Designing a minibinder against an Hsp90-activator-like protein, round by round

Our target today is the Activator of Hsp90 ATPase homolog 1-like protein from Chitinophaga, and the stretch we work with may be a single domain of it. Every structure and every outcome I describe is a model's prediction; nothing here has been measured at the bench.

Target sequence: MSTPGKTTGHTASQGWEIGVRRTFALSPAAAWETLFSQPILGIWLDNEANIAFQKGDTYTTASGITVTVTSVTEVKVIRMKWQQKGQADTSTLQIRVIPAKDKTTISFHHEWLANGAERESMKTYWTHVLDAIGHTLKG

The site is mostly a face of strands. It carries a good deal of positive charge, from Arg21, Lys76, Arg79, Arg96, Lys101 and Lys103. Between and beside those charges lie greasier patches: Trp16, Ile98, Pro99, Ala100 and Trp112. Glu17 adds a lone negative charge near the tryptophans.

The binder is a 65-residue minibinder that meets this face with helix 1 and helix 3. In the starting model, helix 1 brings Trp12, Phe15, Leu19 and Phe23 together with several acids, while helix 3 brings Phe48, Glu52 and Glu56.

Starting binder: EEESEEYREELWDLFDQFLQFLFSDDEEEARKTFKKILQKPDSKLQRFLKEEMEEELRKYKEEKQ

Here is the predicted structure of the unmutated complex.
Amino acid sequence: MSTPGKTTGHTASQGWEIGVRRTFALSPAAAWETLFSQPILGIWLDNEANIAFQKGDTYTTASGITVTVTSVTEVKVIRMKWQQKGQADTSTLQIRVIPAKDKTTISFHHEWLANGAERESMKTYWTHVLDAIGHTLKG
Amino acid sequence: EEESEEYREELWDLFDQFLQFLFSDDEEEARKTFKKILQKPDSKLQRFLKEEMEEELRKYKEEKQ
Repeated sequence: MSTPGKTTGHTASQGWEIGVRRTFALSPAAAWETLFSQPILGIWLDNEANIAFQKGDTYTTASGITVTVTSVTEVKVIRMKWQQKGQADTSTLQIRVIPAKDKTTISFHHEWLANGAERESMKTYWTHVLDAIGHTLKG
Repeated sequence: EEESEEYREELWDLFDQFLQFLFSDDEEEARKTFKKILQKPDSKLQRFLKEEMEEELRKYKEEKQ
């Protein structure tokens, strides 16, 4: 039994959460397009995904993750509920793109995670996505 | 006490400004924005963002060495 504890990213009002981010040599529009197009979309969501990512849109992956877009400001921020098949608990994924001179920072924030183990799992998950984006740019 | 949705949006926008300055190598303006966030009413999101900004500033200083 893991002990919930004194880990970064835990707050009482929001449950467990994690933020990871990295800066890439992309314009904000290109970063946004990269996130929501294949192959990166297939890495964090689904190879089959064909969703417009507008408020209210819902999509369930082949692996059983259901996302529901709750808000979007194009080329700035999107928020979506994130729910595993068969679980009542829902977390919130927030993806932000932030201009930094001629580069862009991509930031993933995952809120309302159920426990510390899930937080660590999601940290690894979104770090892998950032790694994949970097690989795509190198060619 | 839970923060209002409007207050949470304000904090997230300030955090975006912090990141934008820091990753544009404008440490002075990033630190001014950090101070603005620290001066906002205490809340759980504000405390989370304080920890995030401290970590980003630590990493920034290490990369500049």

In each round, mutations go into the current lead, and the result replaces it only if it is predicted to be better. Try guessing each one as we go.

1. Round 1 is Arg8Trp + Gln20Trp, both on helix 1. Computed binding goes down sharply, and the starting design remains the current lead. Before the change, binder Arg8 pairs with target Glu111, and Gln20 lies against target Pro99. With two tryptophans in place, the model no longer settles on a trustworthy arrangement, so there are no new contacts to read. One likely factor is the loss of Arg8's charge opposite an acid, but the two mutations can't be separated.

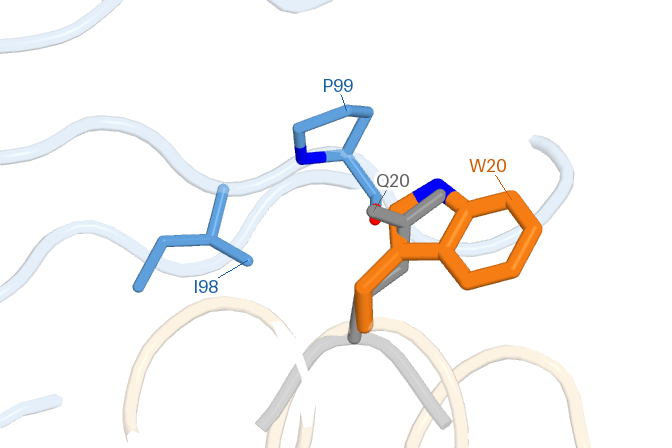
Close-up of Gln20Trp with target residues Ile98 and Pro99, the old side chain in gray, the new one in orange and the target in blue. Each close-up shows one of several predicted models, with close polar atoms joined by dashes; the text follows the consensus of the predictions, so the two can differ.

2. Round 2 moves to helix 3 with Lys44Arg + Glu56Lys. The calculation strongly disfavors the pair, so the lead is unchanged. Lys44 rests against target Ser13, and its arginine replacement leans on target Trp16 instead. Glu56 starts out in a salt bridge with target Arg21; as lysine, it puts a positive charge near another positive charge. That repulsion is a plausible reason for the drop, though a hydrogen bond from Ser24 to the Lys101 backbone disappears as well.

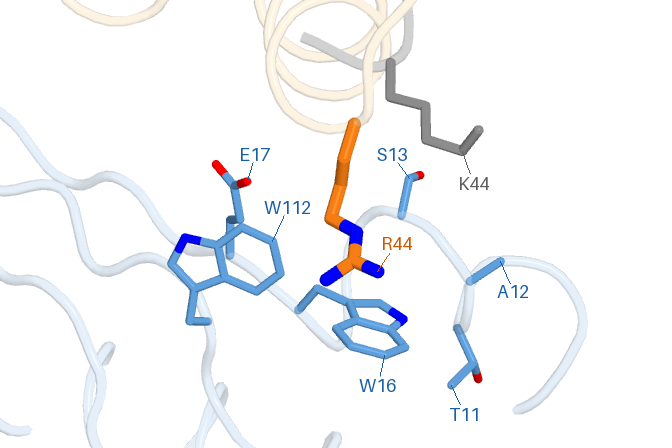
Close-up of Lys44Arg with target residues Thr11, Ala12, Ser13, Trp16, Glu17 and Trp112.

3. Round 3 combines Glu3Asp + Glu9Lys + Asp13Glu. Predicted affinity is higher, and this design becomes the current lead. The contacts don't explain why. Residue 3, in the loop before helix 1, has no lasting contact with the target in either form. Glu9 gives up a salt bridge with target Arg79, and Lys9 finds nothing steady in return. Asp13 pairs with both Lys76 and Arg96, whereas Glu13 keeps only Lys76. On paper the interface has lost contacts, which is a useful warning against simply counting them.

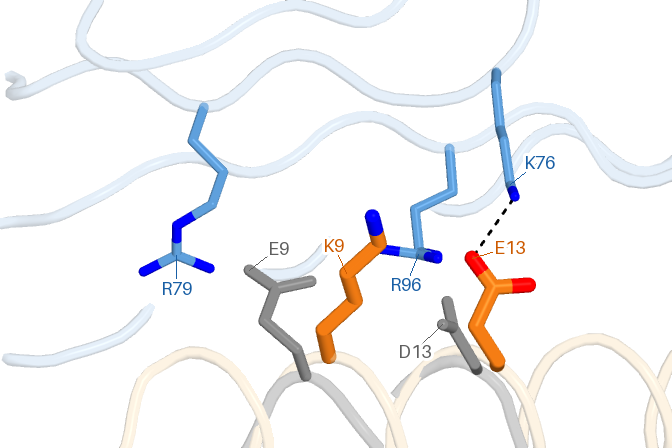
Close-up of Asp13Glu and Glu9Lys with target residues Lys76, Arg79 and Arg96.

4. Round 4 is Asp3Glu + Glu13Asp + Leu49Phe, which reverses two of the mutations just accepted and adds a larger ring on helix 3. It is predicted to be very harmful, so the round 3 design stays in front. Asp13 no longer holds the salt bridge to target Lys76, and Glu56 loses its packing against Arg21. Neither residue 3 nor residue 49 touches the target steadily before or after. The lost charge pair may contribute, but Asp13 did reach Lys76 in the starting model, so the shorter acid alone is not a full explanation.

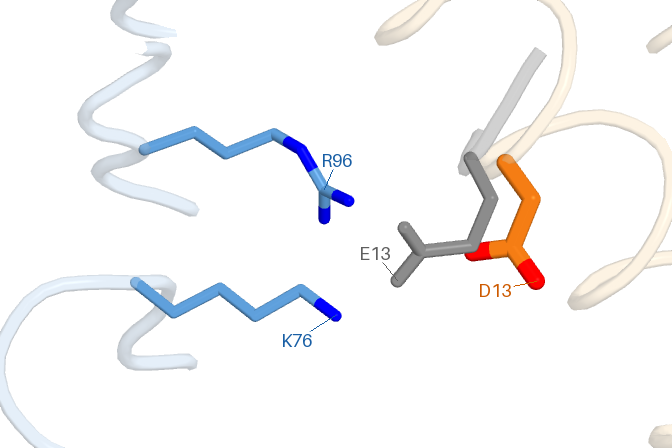
Close-up of Glu13Asp with target residues Lys76 and Arg96.

5. In round 5 we meet Gln20Met + Lys44Arg. This time computed binding goes up, and the pair is carried forward. On helix 1, Gln20 sits against target Pro99, and Met20 only grazes Ile98, Pro99 and Ala100. On helix 3 the change is clearer: Lys44 makes faint contacts, while Arg44 rests against Gln14 and Trp112 and forms a salt bridge with Glu17. An opposite charge beside Glu17 is a reasonable source of the gain, although Met20 arrives at the same time and may share in it.

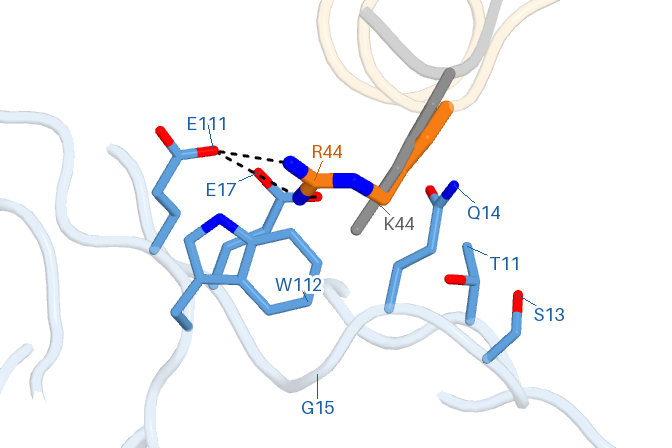
Close-up of Lys44Arg with target residues Thr11, Ser13, Gln14, Gly15, Glu17, Glu111 and Trp112.

6. Round 6 brings Arg8Asn + Leu19Glu + Arg44Gln. Predicted affinity is far lower, and the lead does not move. Asn8 drops the salt bridge to target Glu111. Leu19, which nestles against Arg21 and Ile98, becomes a glutamate that pairs with Arg96 and hydrogen-bonds to Gln94. Gln44 loses the link to Glu17 and ends up against Lys101. The whole binder sits differently on the target, so these contacts can't be compared one for one; giving up charge at 8 and 44 and a greasy side chain at 19 may all matter.

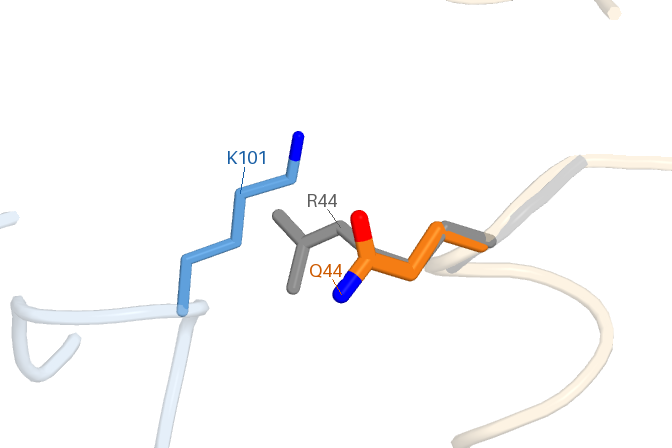
Close-up of Arg44Gln with target residue Lys101, the old binder laid onto the new pose.

7. Round 7 is Glu1Val + Glu13Phe. The calculation disfavors it by a wide margin, and the current lead holds. Glu1, in the leading loop, uses its backbone to hydrogen-bond with target Gln14, and Val1 loses that contact. Glu13 only brushes Lys76 in this comparison, and Phe13 has no steady partner at all. An aromatic ring can't offer lysine the negative charge that glutamate does, which may be part of the story.

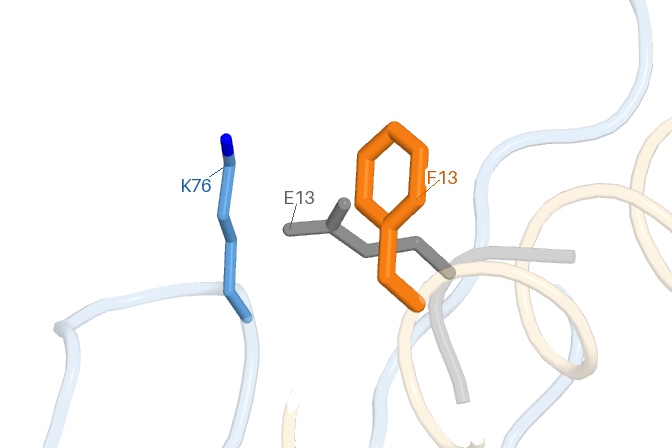
Close-up of Glu13Phe with target residue Lys76.

8. Round 8 changes three neighbors on the inner face of helix 1: Trp12Tyr + Phe15Tyr + Leu19Gln. The combination is predicted to be very harmful, and the lead stays put. In the lead, Trp12 covers target Gln94, Arg96 and His109, Phe15 lies on Arg21, and Leu19 touches Arg21 and Ile98. The variant gives no dependable pose, so its contacts are unknown. All three replacements are more polar, and that probably weakens a greasy patch, but no single one can be blamed.

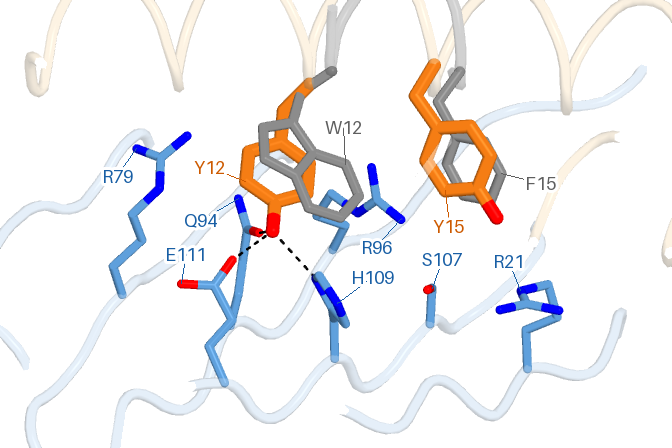
Close-up of Trp12Tyr and Phe15Tyr with target residues Arg21, Arg79, Gln94, Arg96, Ser107, His109 and Glu111.

9. For round 9, the mutations are Asp16Leu on helix 1 and Glu52His on helix 3. Computed binding falls a long way, leaving the lead as it was. Asp16 pairs with target Arg96 and also rests against Ile98, while Glu52 pairs with Arg21. The model has no reliable arrangement for the variant. Both mutations remove an acid that faces an arginine, a likely cost that leucine's fit with Ile98 evidently does not cover.

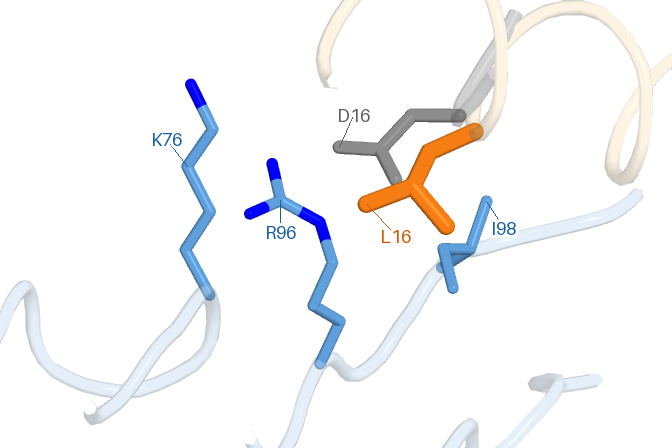
Close-up of Asp16Leu with target residues Lys76, Arg96 and Ile98, the variant laid onto the earlier design's pose.

10. Round 10 tries Glu1Gln + Asp16Ser + Glu56Asn. Again the prediction is much worse, and again nothing is carried forward. Asp16 holds Arg96, Glu56 holds Arg21, and the backbone of Glu1 reaches Gln14. Once more, no pose can be trusted after the change. Serine and asparagine are polar but uncharged, so they can't replace the two salt bridges, which is a sensible though unproven reading.

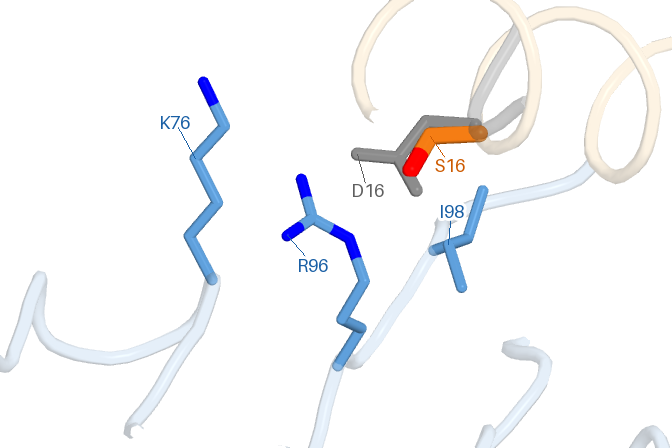
Close-up of Asp16Ser with target residues Lys76, Arg96 and Ile98, the variant laid onto the earlier design's pose.

11. Round 11 is Glu1Arg + Ser24Ala + Glu52Leu. It is predicted to be strongly harmful, so we keep the same lead. Ser24, toward the end of helix 1, hydrogen-bonds to the backbone of target Lys101; Ala24 can only graze that residue. Leu52 merely brushes Arg21, where Glu52 had a salt bridge. The binder shifts, and new salt bridges appear from Glu5 to Arg79 and from Arg8 to Glu17, yet Arg44 loses its own bridge to Glu17. The gains evidently don't make up for the losses.

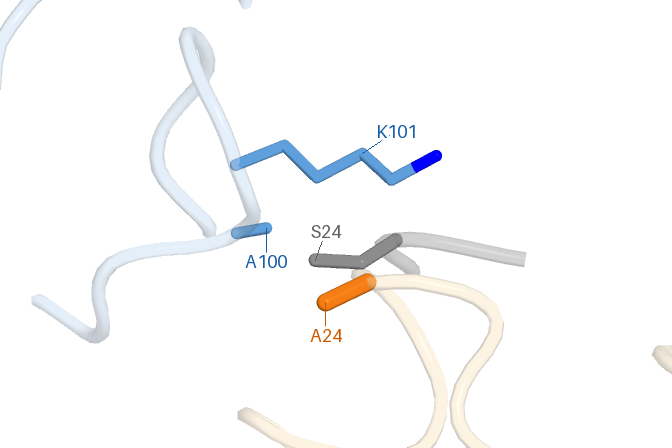
Close-up of Ser24Ala with target residues Ala100 and Lys101.

12. Next, in round 12, come Asp16Lys + Phe23Tyr + Phe48Ser. Predicted affinity drops steeply, and the lead survives. Asp16 pairs with Arg96, Phe23 sits on target Thr105, and Phe48 covers Glu17, Ile18 and His109. The variant's pose isn't dependable. Lysine at 16 would set positive against positive, and serine at 48 is far too small to fill the space of a phenylalanine; either could hurt, and Tyr23 can't be judged separately.

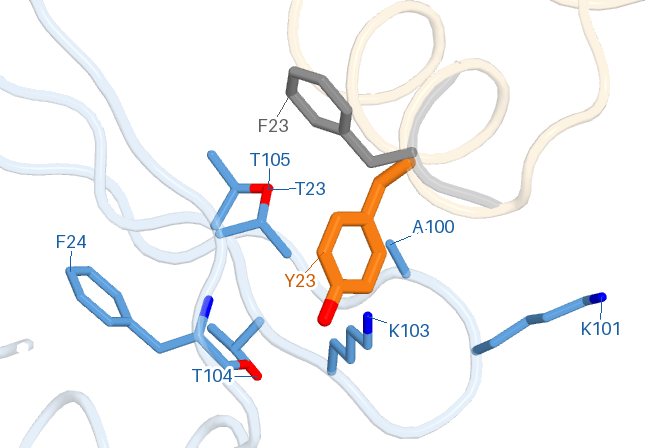
Close-up of Phe23Tyr with target residues Thr23, Phe24, Ala100, Lys101, Lys103, Thr104 and Thr105, the variant laid onto the earlier design's pose.

13. Round 13 puts Tyr7Leu + Phe23Val + Ser24Asn on helix 1. The calculation favors this trio, which becomes the current lead. Residue 7 has no steady target contact either way. Val23 trades Thr105 for Thr23, Ala100 and Lys103. Asn24 gives up the hydrogen bond to the Lys101 backbone but lies against both Ala100 and Lys101, and Met20 now settles on Ala100 too. A smaller side chain at 23 may allow this closer fit around Ala100, though the three mutations come as a package.

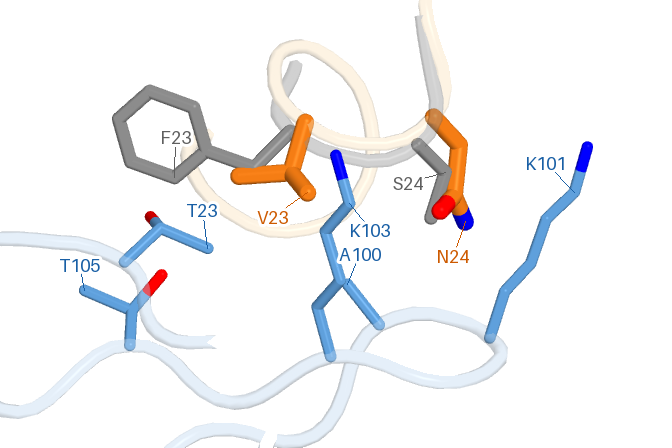
Close-up of Phe23Val and Ser24Asn with target residues Thr23, Ala100, Lys101, Lys103 and Thr105.

14. Round 14 is Val23Leu + Arg44His + Glu56Val. Computed binding goes down heavily, and the round 13 design remains in the lead. Leu23 keeps Thr23 and Ala100 but loses Lys103. His44 still hydrogen-bonds to the Gly15 backbone and to Glu17, but the salt bridge and the contact with Trp112 are gone. Val56 only skims Arg21. The loss of glutamate's charge beside that arginine is a likely contributor, without being isolated.

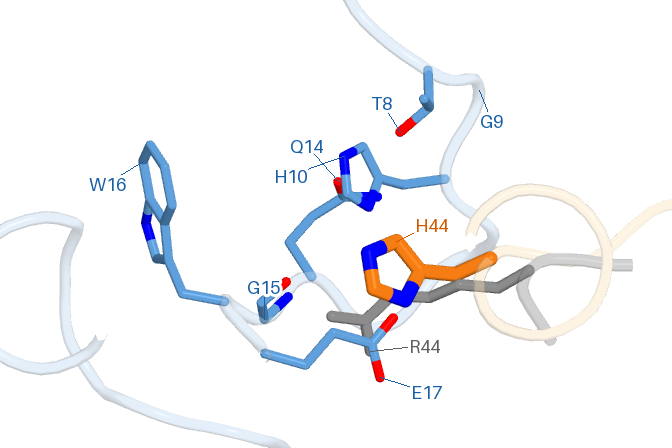
Close-up of Arg44His with target residues Thr8, Gly9, His10, Gln14, Gly15, Trp16 and Glu17.

15. Round 15 makes two seemingly modest swaps, Met20Ile + Phe48Leu. Even so, the predicted effect is large and unfavorable, and the lead is unchanged. Ile20 touches Ile98 as well as Ala100, but Leu48 keeps only His109 and leaves Glu17 and Ile18. The binder also shifts, and Glu13 loses its salt bridge with Lys76. Leucine lacks the broad aromatic face of phenylalanine, which may explain the thinner contact at 48.

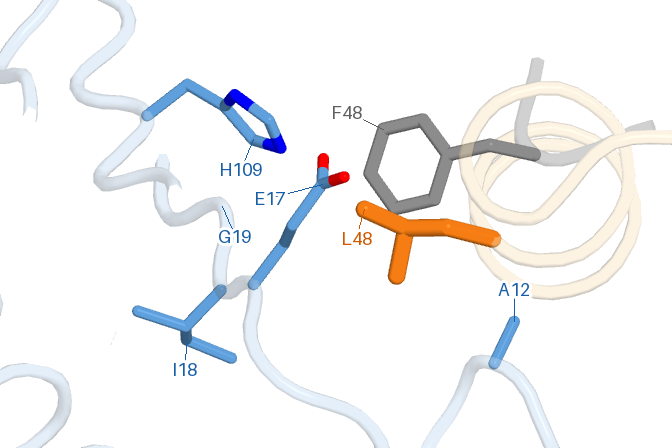
Close-up of Phe48Leu with target residues Ala12, Glu17, Ile18, Gly19 and His109.

16. Round 16 pairs Arg8Asp with Arg44Asn. Predicted affinity is lower, plainly but not drastically, and the lead keeps its place. Arg8 lies along target Arg79 despite their matching charges; Asp8, with the opposite charge, finds no lasting contact. Asn44 loses Glu17, Gly15 and Trp112 and rests on Thr11 and Ala12. Asparagine is shorter and uncharged, so the missing salt bridge to Glu17 is a fair suspect.

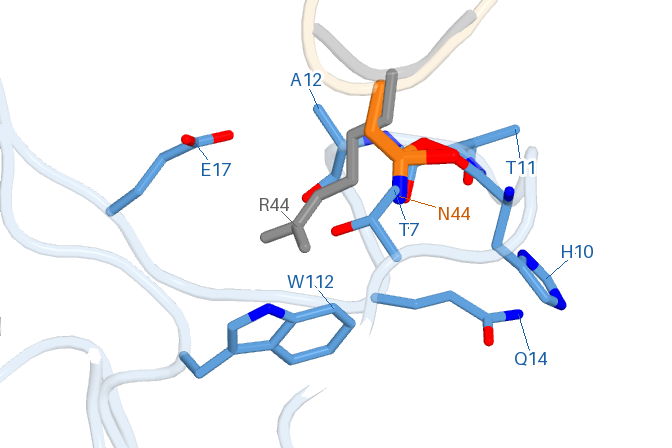
Close-up of Arg44Asn with target residues Thr7, His10, Thr11, Ala12, Gln14, Glu17 and Trp112.

That was the last round, so the overall best is the round 13 design, predicted to be far better than the start. It carries Glu3Asp, Tyr7Leu, Glu9Lys, Asp13Glu, Gln20Met, Phe23Val, Ser24Asn and Lys44Arg.

Final binder: EEDSEELRKELWELFDQFLMFLVNDDEEEARKTFKKILQKPDSRLQRFLKEEMEEELRKYKEEKQ

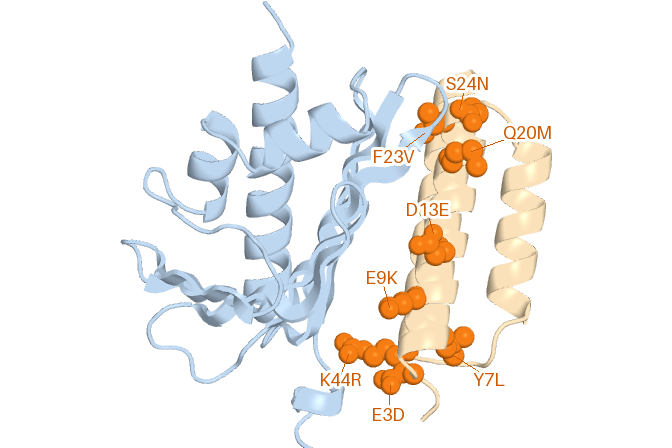
The whole final complex, with the target in pale blue, the binder in pale orange and the side chains that differ from the start as orange spheres.

So what does this target want from a binder? The predictions favor a greasy strip on helix 1, with Trp12, Phe15 and Leu19 lying over Gln94, Arg96, His109 and Arg21; the more polar versions tried there all lose, though always in combination. They also favor acids facing the basic residues: Asp16 for Arg96, and Glu52 and Glu56 for Arg21. Every replacement tried at those three positions comes with a large predicted loss, again never alone. Glu13 opposite Lys76 looks useful, with less certainty.

Near Ala100, the favored set is Met20, Val23 and Asn24, and even Ile20 or Leu23 appears only in losing combinations. On helix 3, Phe48 suits the patch by Ile18 and His109, and Arg44 suits Glu17 and Trp112, although arginine there did not rescue the round with Lys56. Arg8 is best left alone on this evidence, for reasons the contacts don't make clear. What the predictions advise against is removing the acids that face arginines, placing positive charge beside Arg21 or Arg96, and trimming or polarizing the greasy strip.